The target is a cytoplasmic protein from Ustilaginaceae.

Target sequence: MESSSSSLAPTTQRSLKPALKPSKPKSSSTSSSKFPYDLPYAHLDLRTHPHLYRTGVGEQGVLMVQPYKSELVPHWRFKTPSIATSSSSKLHSIFQTYLDEGDFVGADMARKFIQMGYTRARRYANHKGGKKYVYDDESGPKGKGSKRTEIKRLERQDQDPDKVEAARIFKQVLDEKVWTNSEYVRLREEHQEWVKGQPVLTEDCEEVKRALLKDAEKERVVRKW

Starting minibinder sequence: MGKYFERFVEISDKGYDDPSDFEREAKDIIKKTDDPEELERILRAYERVVKAFAELEKLEKEN

Modelled complex:
């Protein structure tokens, strides 16, 4: 812990040599993928504390992790094909800049924004107004069950062609320029392995402890349930 | 990490797809969590997730 030669992650070049991993129990095939939603992201700088970052699944945390969310969200738009082209190209440029700077967390966040461009454009292509579900309003004592019904996807000829094309544009960048970037893929694997030994629990991480105290001072009473 | 917090993480993953379903499941988890420290973690996570989904909805309508 103290000599932490593998300390600040990939500090020097993100490619720390994997040390001996004694019988590390962390049974966690799942733990390295779980996104820690309870971290006080508003008071954490994950550029300087990359050990707190978990890649998670899909675009988990894309609107939480700072400073990257604030740096990336202004460039995320998908309303038309022209806009999707500009947005995906800019997000990919930022992705590459992060990689060139050795900032894996930033690069993975940029990937998540590109992926969100795809998934949200597909949602709007498949469903009018992006609405995928309706709920049964019967919530009274006897009805009790909220039943979710998926609204049938629009047939291809009824889908908004702008959203179809916007989704294709984001998907193309994601598949052809992000997941095929061998440096990114290797850094992602290295980060995922590295964080298995890096707990995010408050008692083990001073940065989180400090941020939680600031978070608590600002919002003491938040429950409305 | 408690069991209820882990379940909360799992349902948060579904929130991008269906925020209303997330809110219902989250309420159930909150009511069942009796460990005060675990509950505090869940309430913090809930606040953050709900804010993120509200921001996503706003971004989608503006973009």
């Amino acid at each position: 812990m103290e000599s932490s030669s593998s300390s600040l992650a990939p500090t020097t070049q993100r490619s720390l040599k994997p040390a001996l991993k004694p019988s590390k129990p962390k049974s966690s095939s799942t733990s390295s993928s779980k996104f820690p939603y309870d971290l006080p992201y508003a008071h954490l700088d994950l550029r300087t504390h990359p050990h707190l970052y978990r890649t998670g699944v899909g675009e988990q945390g894309v609107l939480m992790v700072q400073p990257y969310k604030s740096e990336l969200v202004p460039h995320w738009r998908f309303k038309t094909p022209s806009i999707a082209t500009s947005s995906s190209s800019k997000l990919h440029s930022i992705f590459q800049t992060y990689l060139d700077e050795g900032d894996f967390v930033g690069a993975d966040m940029a990937r998540k924004f590109i992926q969100m461009g795809y998934t949200r454009a597909r949602r709007y292509a498949n469903h009018k107004g992006g609405k995928k579900y309706v709920y049964d309003d019967e919530s009274g004592p006897k009805g009790k069950g909220s039943k979710r019904t998926e609204i049938k996807r629009l047939e291809r000829q009824d889908q908004d062609p702008d959203k179809v094309e916007a989704a294709r544009i984001f998907k193309q960048v994601l598949d052809e320029k992000v997941w095929t970037n061998s440096e990114y893929v290797r850094l992602r694997e290295e980060h995922q392995e590295w964080v298995k030994g890096q707990p995010v629990l408050t008692e083990d991480c001073e940065e989180v402890k400090r941020a939680l105290l600031k978070d608590a001072e600002k919002e003491r009473v938040v429950r409305k349930w | 990490m408690g069991k209820y917090f882990e379940r909360f993480v799992e349902i948060s993953d579904k929130g991008y797809d269906d925020p209303s379903d997330f809110e219902r499941e989250a309420k159930d988890i909150i009511k069942k969590t009796d460990d005060p420290e675990e509950l505090e973690r869940i309430l913090r996570a809930y606040e953050r997730v709900v804010k993120a989904f509200a921001e996503l909805e706003k971004l989608e309508k503006e973009n």

Every structure and binding outcome here is computed rather than measured.

## Design 1: D18L and E55G

Is it correct that editing the binder with D18L and E55G improves binding?

Prediction: No, it falls far below the starting binder, which remains the parent sequence, the best so far and the base for further edits.

In a binder loop, Asp18 hydrogen-bonds to target Tyr135 and forms a salt bridge with Arg148. On helix 3, Glu55 pairs with target Lys69. Neither replacement holds a steady contact, and neighbouring Asp17 loses polar contacts too. Removing acids that face basic residues may hurt, though the edits' effects cannot be separated.

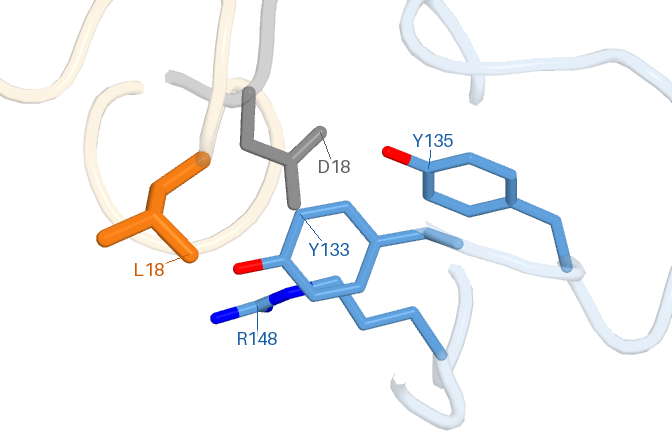
D18L beside target Tyr133, Tyr135 and Arg148, with the old side chain gray, the new one orange and target residues blue. Dashes in these pictures mark polar contacts in a single prediction; the text follows the consensus of the predictions, so the two can differ.

## Design 2: D13G and L59I

Do D13G and L59I improve, impair or maintain binding?

Prediction: They likely impair it.

On binder helix 1, Gly13 gives up the aspartate's hydrogen bonds to target Tyr37 and Gln60. On helix 3, Leu59 nestles against target Leu63, Val73 and Trp76, whereas isoleucine keeps only Trp76. Isoleucine is similarly hydrophobic but branches nearer the backbone, which may suit this patch less well.

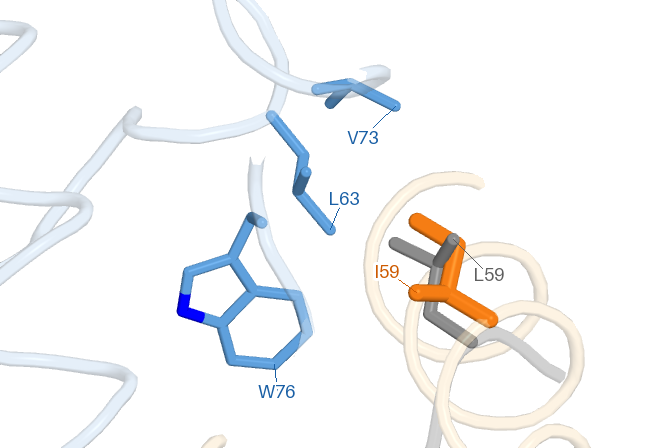
L59I with target Leu63, Val73 and Trp76.

## Design 3: F5M and L59A

Do F5M and L59A weaken binding?

Prediction: Yes, by a wide margin.

In the parent sequence, Phe5 on helix 1 rests against target Asp38. The edited binder cannot be placed reliably, so its contacts are unknown. Plausibly, alanine is too short to fill Leu59's hydrophobic site, though losing the ring at position 5 could also matter.

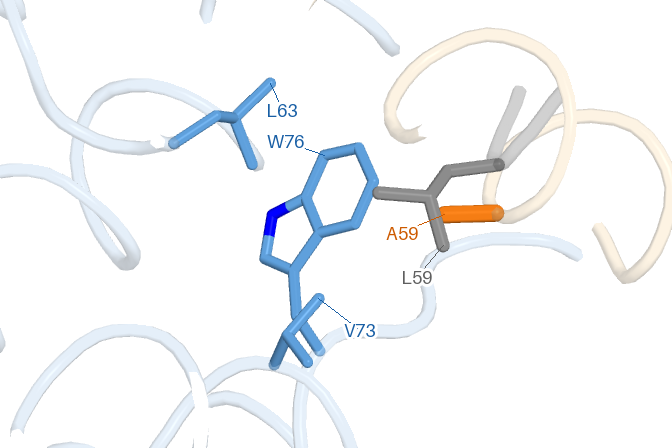
L59A with target Leu63, Val73 and Trp76.

## Design 4: Y16Q and R44I

Are Y16Q and R44I favourable for binding?

Prediction: No, they are unfavourable.

In the binder's loop, Gln16 keeps a backbone hydrogen bond to target Arg120 but loses tyrosine's contacts with Glu59. On helix 3, Arg44 lies against target Leu212, while Ile44 only grazes Asp215. Packing against target Tyr133 and Trp225 also thins, so the cost may be spread across the interface.

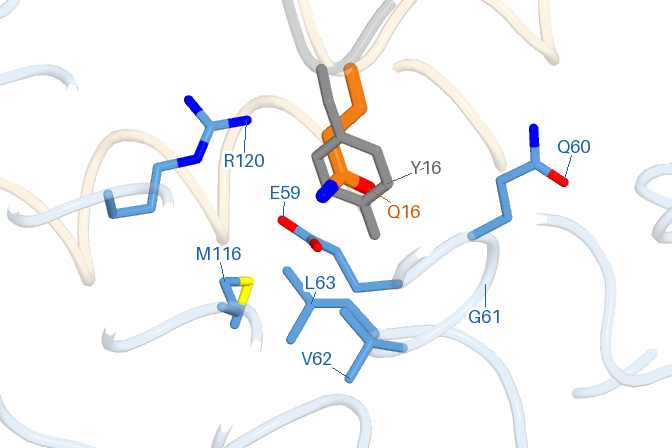
Y16Q with target residues including Glu59, Gln60 and Arg120.

## Design 5: V9A, D17F, Y46N and N63D

Does the binder with V9A, D17F, Y46N and N63D outperform the parent sequence?

Prediction: No, it underperforms badly.

The binder shifts. Ala9 loses valine's packing against target Lys34 and Tyr37, Phe17 cannot form aspartate's salt bridges to target Arg123 and Lys132, and Asn46 leaves target Trp225. At the binder's tip, Asp63 touches target Lys79 without asparagine's hydrogen bonds. With losses this scattered, no single edit can be blamed.

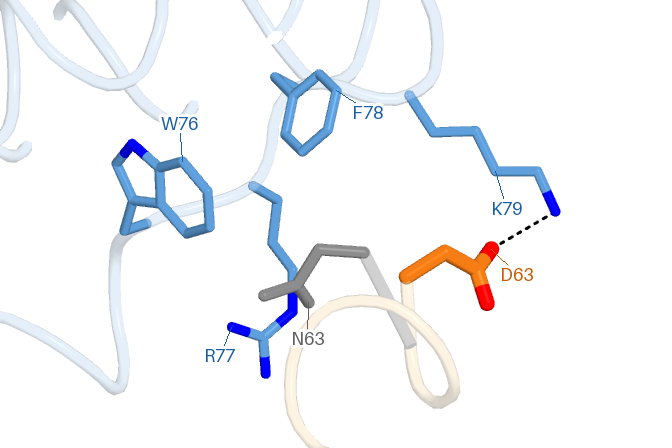
N63D with target Trp76, Arg77, Phe78 and Lys79.

## Design 6: E55K and L56D

Should we expect E55K and L56D to improve, impair or maintain binding?

Prediction: They likely impair it severely.

No dependable bound structure emerges, but the old contacts suggest why. Binder Lys55 puts a positive charge where glutamate pairs with target Lys69, and Asp56 puts a negative one where leucine meets the target's hydrophobic Leu63.

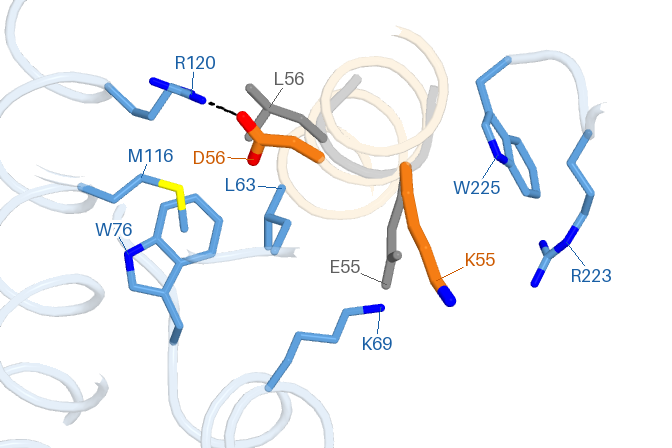
L56D and E55K with target residues including Leu63, Lys69 and Arg120.

## Design 7: V9R and L59H

Is binding weakened by V9R and L59H?

Prediction: Yes, greatly.

The binder's placement is again too uncertain to read. Arg9 would bring bulk and positive charge to valine's place beside target Lys34 and Tyr37. His59 would offer a polar ring to leucine's hydrophobic patch. Either mismatch could contribute.

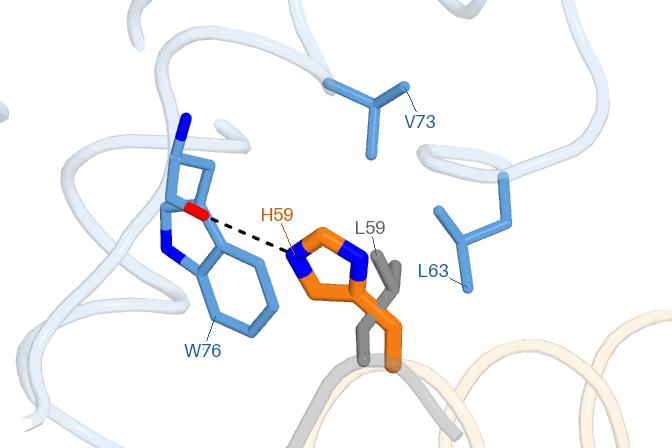
L59H with target Leu63, Val73 and Trp76.

## Design 8: E6Q and S20A

Would E6Q and S20A be favourable changes?

Prediction: They are about neutral, and the parent sequence stays.

Binder Glu6 has no lasting partner, and Gln6 merely brushes target Lys34. On helix 2, Ala20 loosens serine's contact with target Tyr135, and elsewhere binder Tyr46 comes off target Trp225. Those contacts seem dispensable here.

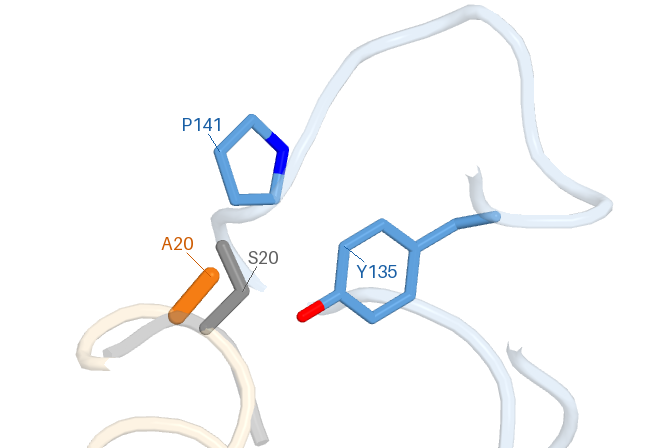
S20A with target Tyr135 and Pro141.

## Design 9: Y16G and E62Q

Is it fair to say that Y16G with E62Q beats the parent sequence?

Prediction: No, it is on par, and neither edit is kept.

Binder Gly16 loses the contacts with target Glu59 but retains the hydrogen bond to Arg120, which needs only backbone. Gln62, like glutamate, just skims target Arg77. The Tyr16 ring appears unnecessary, so its loss alone probably does not explain design 4.

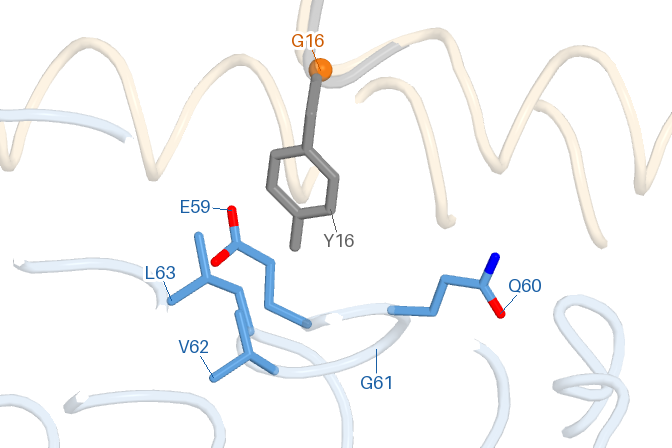
Y16G with the target stretch from Glu59 to Leu63.

## Design 10: F5Y and E60D

Are F5Y and E60D likely to improve, impair or maintain binding?

Prediction: They likely improve it, and both enter the parent sequence.

Binder Tyr5 still lies against target Asp38 and adds a hydrogen bond, something phenylalanine's bare ring cannot donate. On helix 3, the shorter Asp60 preserves glutamate's salt bridge to target Arg120 and hydrogen bond to Tyr124. Binder Tyr16 loses its backbone bond to that arginine. The new bond to Asp38 is a plausible source of the gain, although neither edit is tried alone.

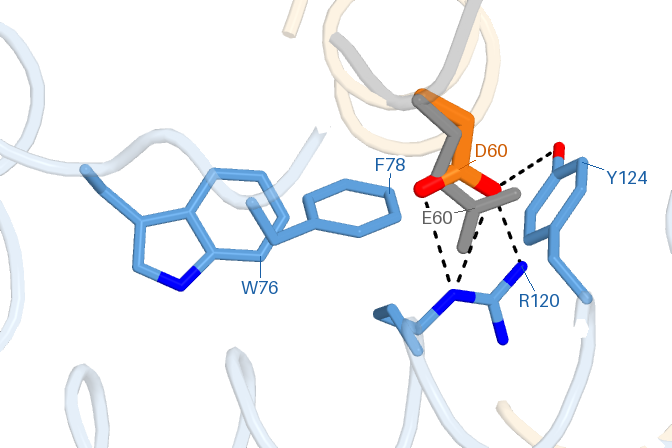
E60D with target Trp76, Phe78, Arg120 and Tyr124.

## Design 11: S12V, D18N, I29V and I42V

Do S12V, D18N, I29V and I42V weaken binding?

Prediction: No, they strengthen it, and all are carried forward.

Binder Val12 sits against target Tyr37 as serine does, but offers the ring a more hydrophobic surface. Asn18 lets go of target Tyr133, Tyr135 and Arg148, while positions 29 and 42 have no steady contact before or after. The binder shifts, bringing Lys14 and the Gly15 backbone to target Arg148. This rearrangement may offset the polar contacts lost at binder positions 17 and 18.

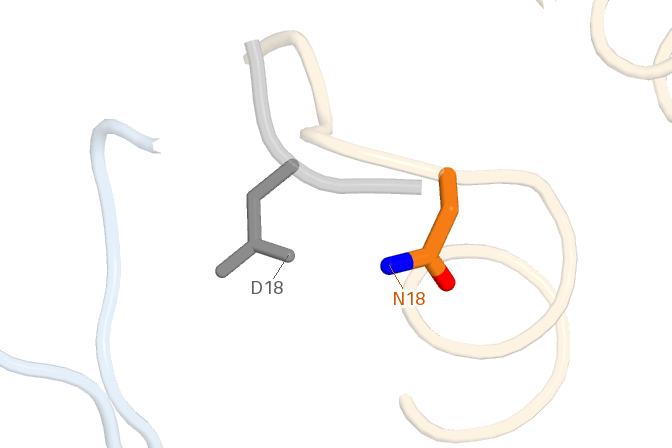
D18N with the old binder laid onto the new pose and no target residue near enough to draw.

## Design 12: R24K, A52V, D60S and E62I

Is the combination of R24K, A52V, D60S and E62I favourable?

Prediction: No, it is unfavourable.

Binder Ser60 hydrogen-bonds to target Arg120 but forfeits the salt bridge, along with the hydrogen bond to Tyr124. Lys24 loses arginine's packing against target Tyr135. Val52 reaches target Leu63 as well as Met64, Ile62 stays peripheral, and Leu59 slips off target Trp76. The missing charge at position 60 is one reasonable suspect.

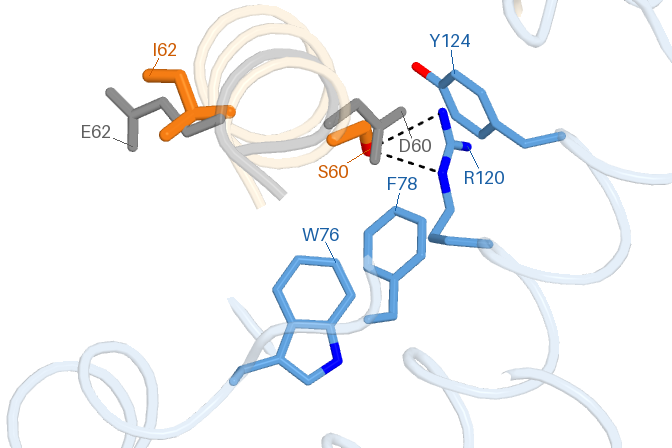
D60S and E62I with target Trp76, Phe78, Arg120 and Tyr124.

## Design 13: M1L, D17E, R24Y and E55Q

Does a binder carrying M1L, D17E, R24Y and E55Q outperform the parent sequence?

Prediction: No, it underperforms.

The pose moves, and binder Glu17 loses aspartate's salt bridge to target Arg123 and its bonds to the Lys132 and Tyr133 backbone. Gln55 trades the salt bridge with target Lys69 for a hydrogen bond. Tyr24 leaves target Tyr135 for Gly143 and Lys144, and Leu1 hardly engages. The new contacts apparently fail to repay those lost.

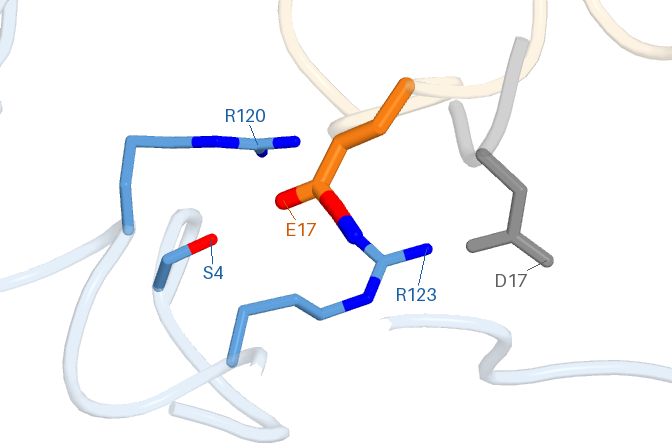
D17E with target Ser4, Arg120 and Arg123, the old binder overlaid on the new pose.

## Design 14: E37K and A54K

Will E37K and A54K improve, impair or maintain binding?

Prediction: They likely improve it, and both join the parent sequence.

Neither position on binder helix 3 makes a steady target contact before or after, so contacts do not explain the gain. Longer-range electrostatics or an effect on the binder's own fold is possible.

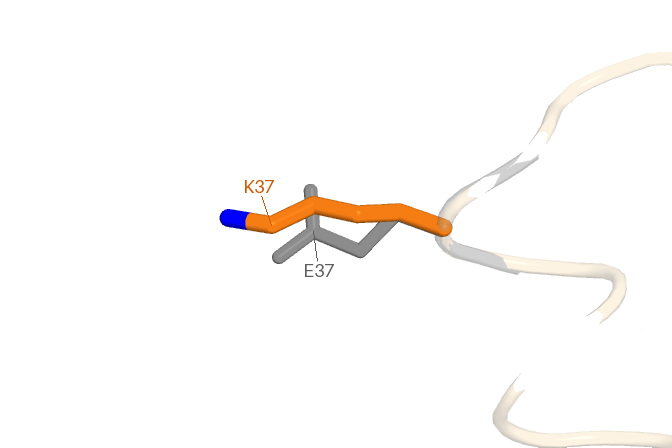
E37K, with no target residue close enough to show.

## Design 15: Y5H, E47N, R48M and A52W

Do Y5H, E47N, R48M and A52W make binding weaker?

Prediction: Yes, much weaker.

Binder His5 still touches target Asp38 but lacks tyrosine's hydrogen bonds. Asn47 and Met48 drop salt bridges to target Arg223 and Asp215 respectively, with methionine settling against target Tyr41 and Met64. Trp52 spreads beyond target Met64 to Tyr37 and Leu63, and the binder shifts. Tryptophan may be too bulky here, and the added packing seems a poor exchange for polar bonds.

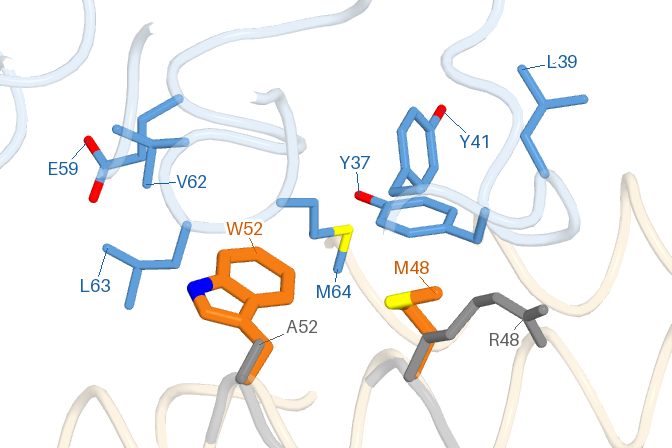
R48M and A52W with target residues including Tyr37, Tyr41, Leu63 and Met64.

## Design 16: D13E, D21E, L43K and L56Y

Could D13E, D21E, L43K and L56Y be called favourable?

Prediction: No, the set is unfavourable.

Binder Glu13 keeps the hydrogen bond to target Gln60 but loses the one to Tyr37, and Lys43 abandons leucine's hydrophobic contact with target Trp225. Glu21 stays on target Tyr135, though binder Arg24 and Glu25 leave it. Tyr56 adds packing against target Leu63 and Met116 and a hydrogen bond to Arg120, apparently without making up for the losses.

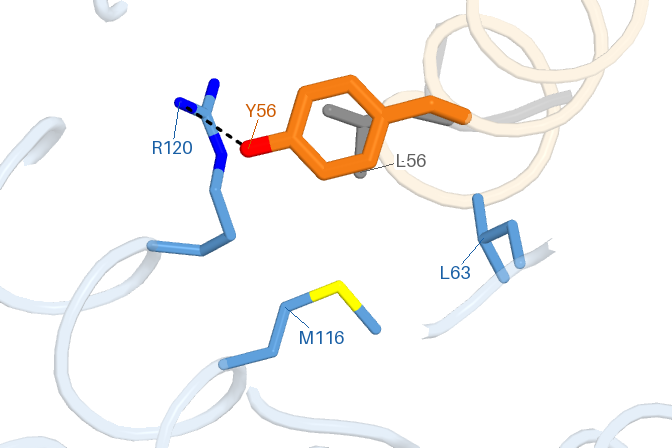
L56Y with target Leu63, Met116 and Arg120.

## Design 17: E55Y and L59G

Is it correct that E55Y with L59G outdoes the parent sequence?

Prediction: No, it falls far short.

Binder Tyr55 lies across target Leu63, Lys69 and Val73 but cannot form glutamate's salt bridge. Gly59 loses all of leucine's packing, and glycine also tends to destabilize helices. The tyrosine covers part of leucine's patch, yet seems to be no substitute.

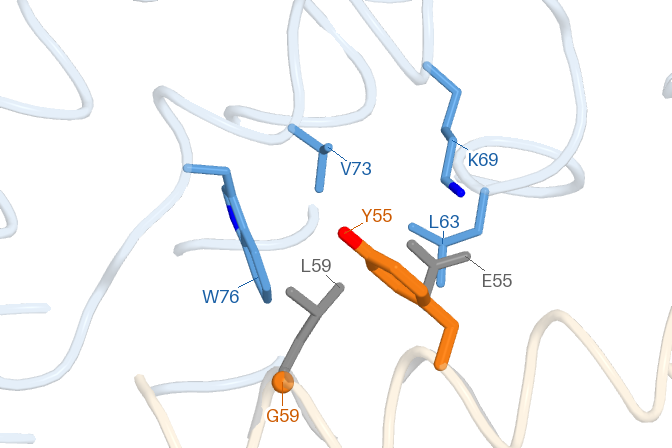
E55Y and L59G with target Leu63, Lys69, Val73 and Trp76.

## Design 18: D17E and A45L

Would D17E and A45L improve, impair or maintain binding?

Prediction: They likely impair it sharply.

Binder Glu17 switches its salt bridge from target Arg123 to Lys132 and loses the bonds to the Lys132 and Tyr133 backbone. Leu45 keeps alanine's contact with target Tyr37 but not Asp38. The binder moves, breaking its backbone bonds to target Arg148. Either larger side chain could be disturbing a close fit.

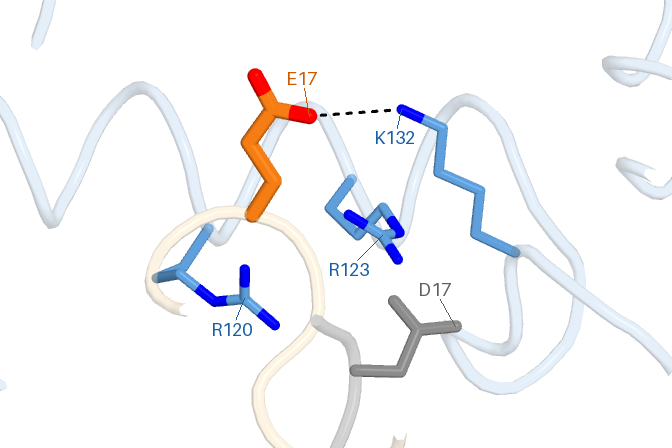
D17E with target Arg120, Arg123 and Lys132, the old binder superimposed on the new pose.

## What the predictions favour

The best binder overall is design 14, predicted to bind far better than the start. It carries F5Y, S12V, D18N, I29V, E37K, I42V, A54K and E60D.

Final sequence: MGKYYERFVEIVDKGYDNPSDFEREAKDVIKKTDDPKELERVLRAYERVVKAFKELEKLDKEN

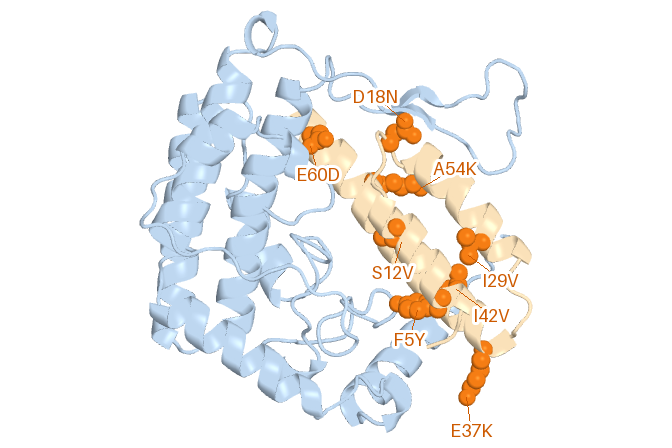
The final complex, with the target pale blue, the binder pale orange and side chains that differ from the start as orange spheres.

Because the edits come in groups, preferences at single positions are inferences. The most consistent is for leucine at binder position 59, against target Leu63, Val73 and Trp76. Every design with a smaller, differently branched or polar residue there fares worse.

The predictions also favour acids facing the target's basic residues: binder Asp17 at Arg123, Glu55 at Lys69 and Asp60 at Arg120. Length seems to matter along with charge, since designs with glutamate at position 17 shift and lose ground.

Around target Tyr37 and Asp38, the favoured binder combines hydrogen bonds from Tyr5 and Asp13 with compact packing from Val9, Val12 and Ala45. Binder Arg48 pairs with target Asp215, small Ala52 meets target Met64, and hydrophobic Leu43 rests on target Trp225. Binder positions 6, 20 and 62 look more forgiving.

The changes to avoid, on these predictions, are replacing Leu59, removing the charge at positions 17, 48, 55 or 60, putting charges at hydrophobic positions 9, 43 or 56, and adding bulk at positions 45 or 52.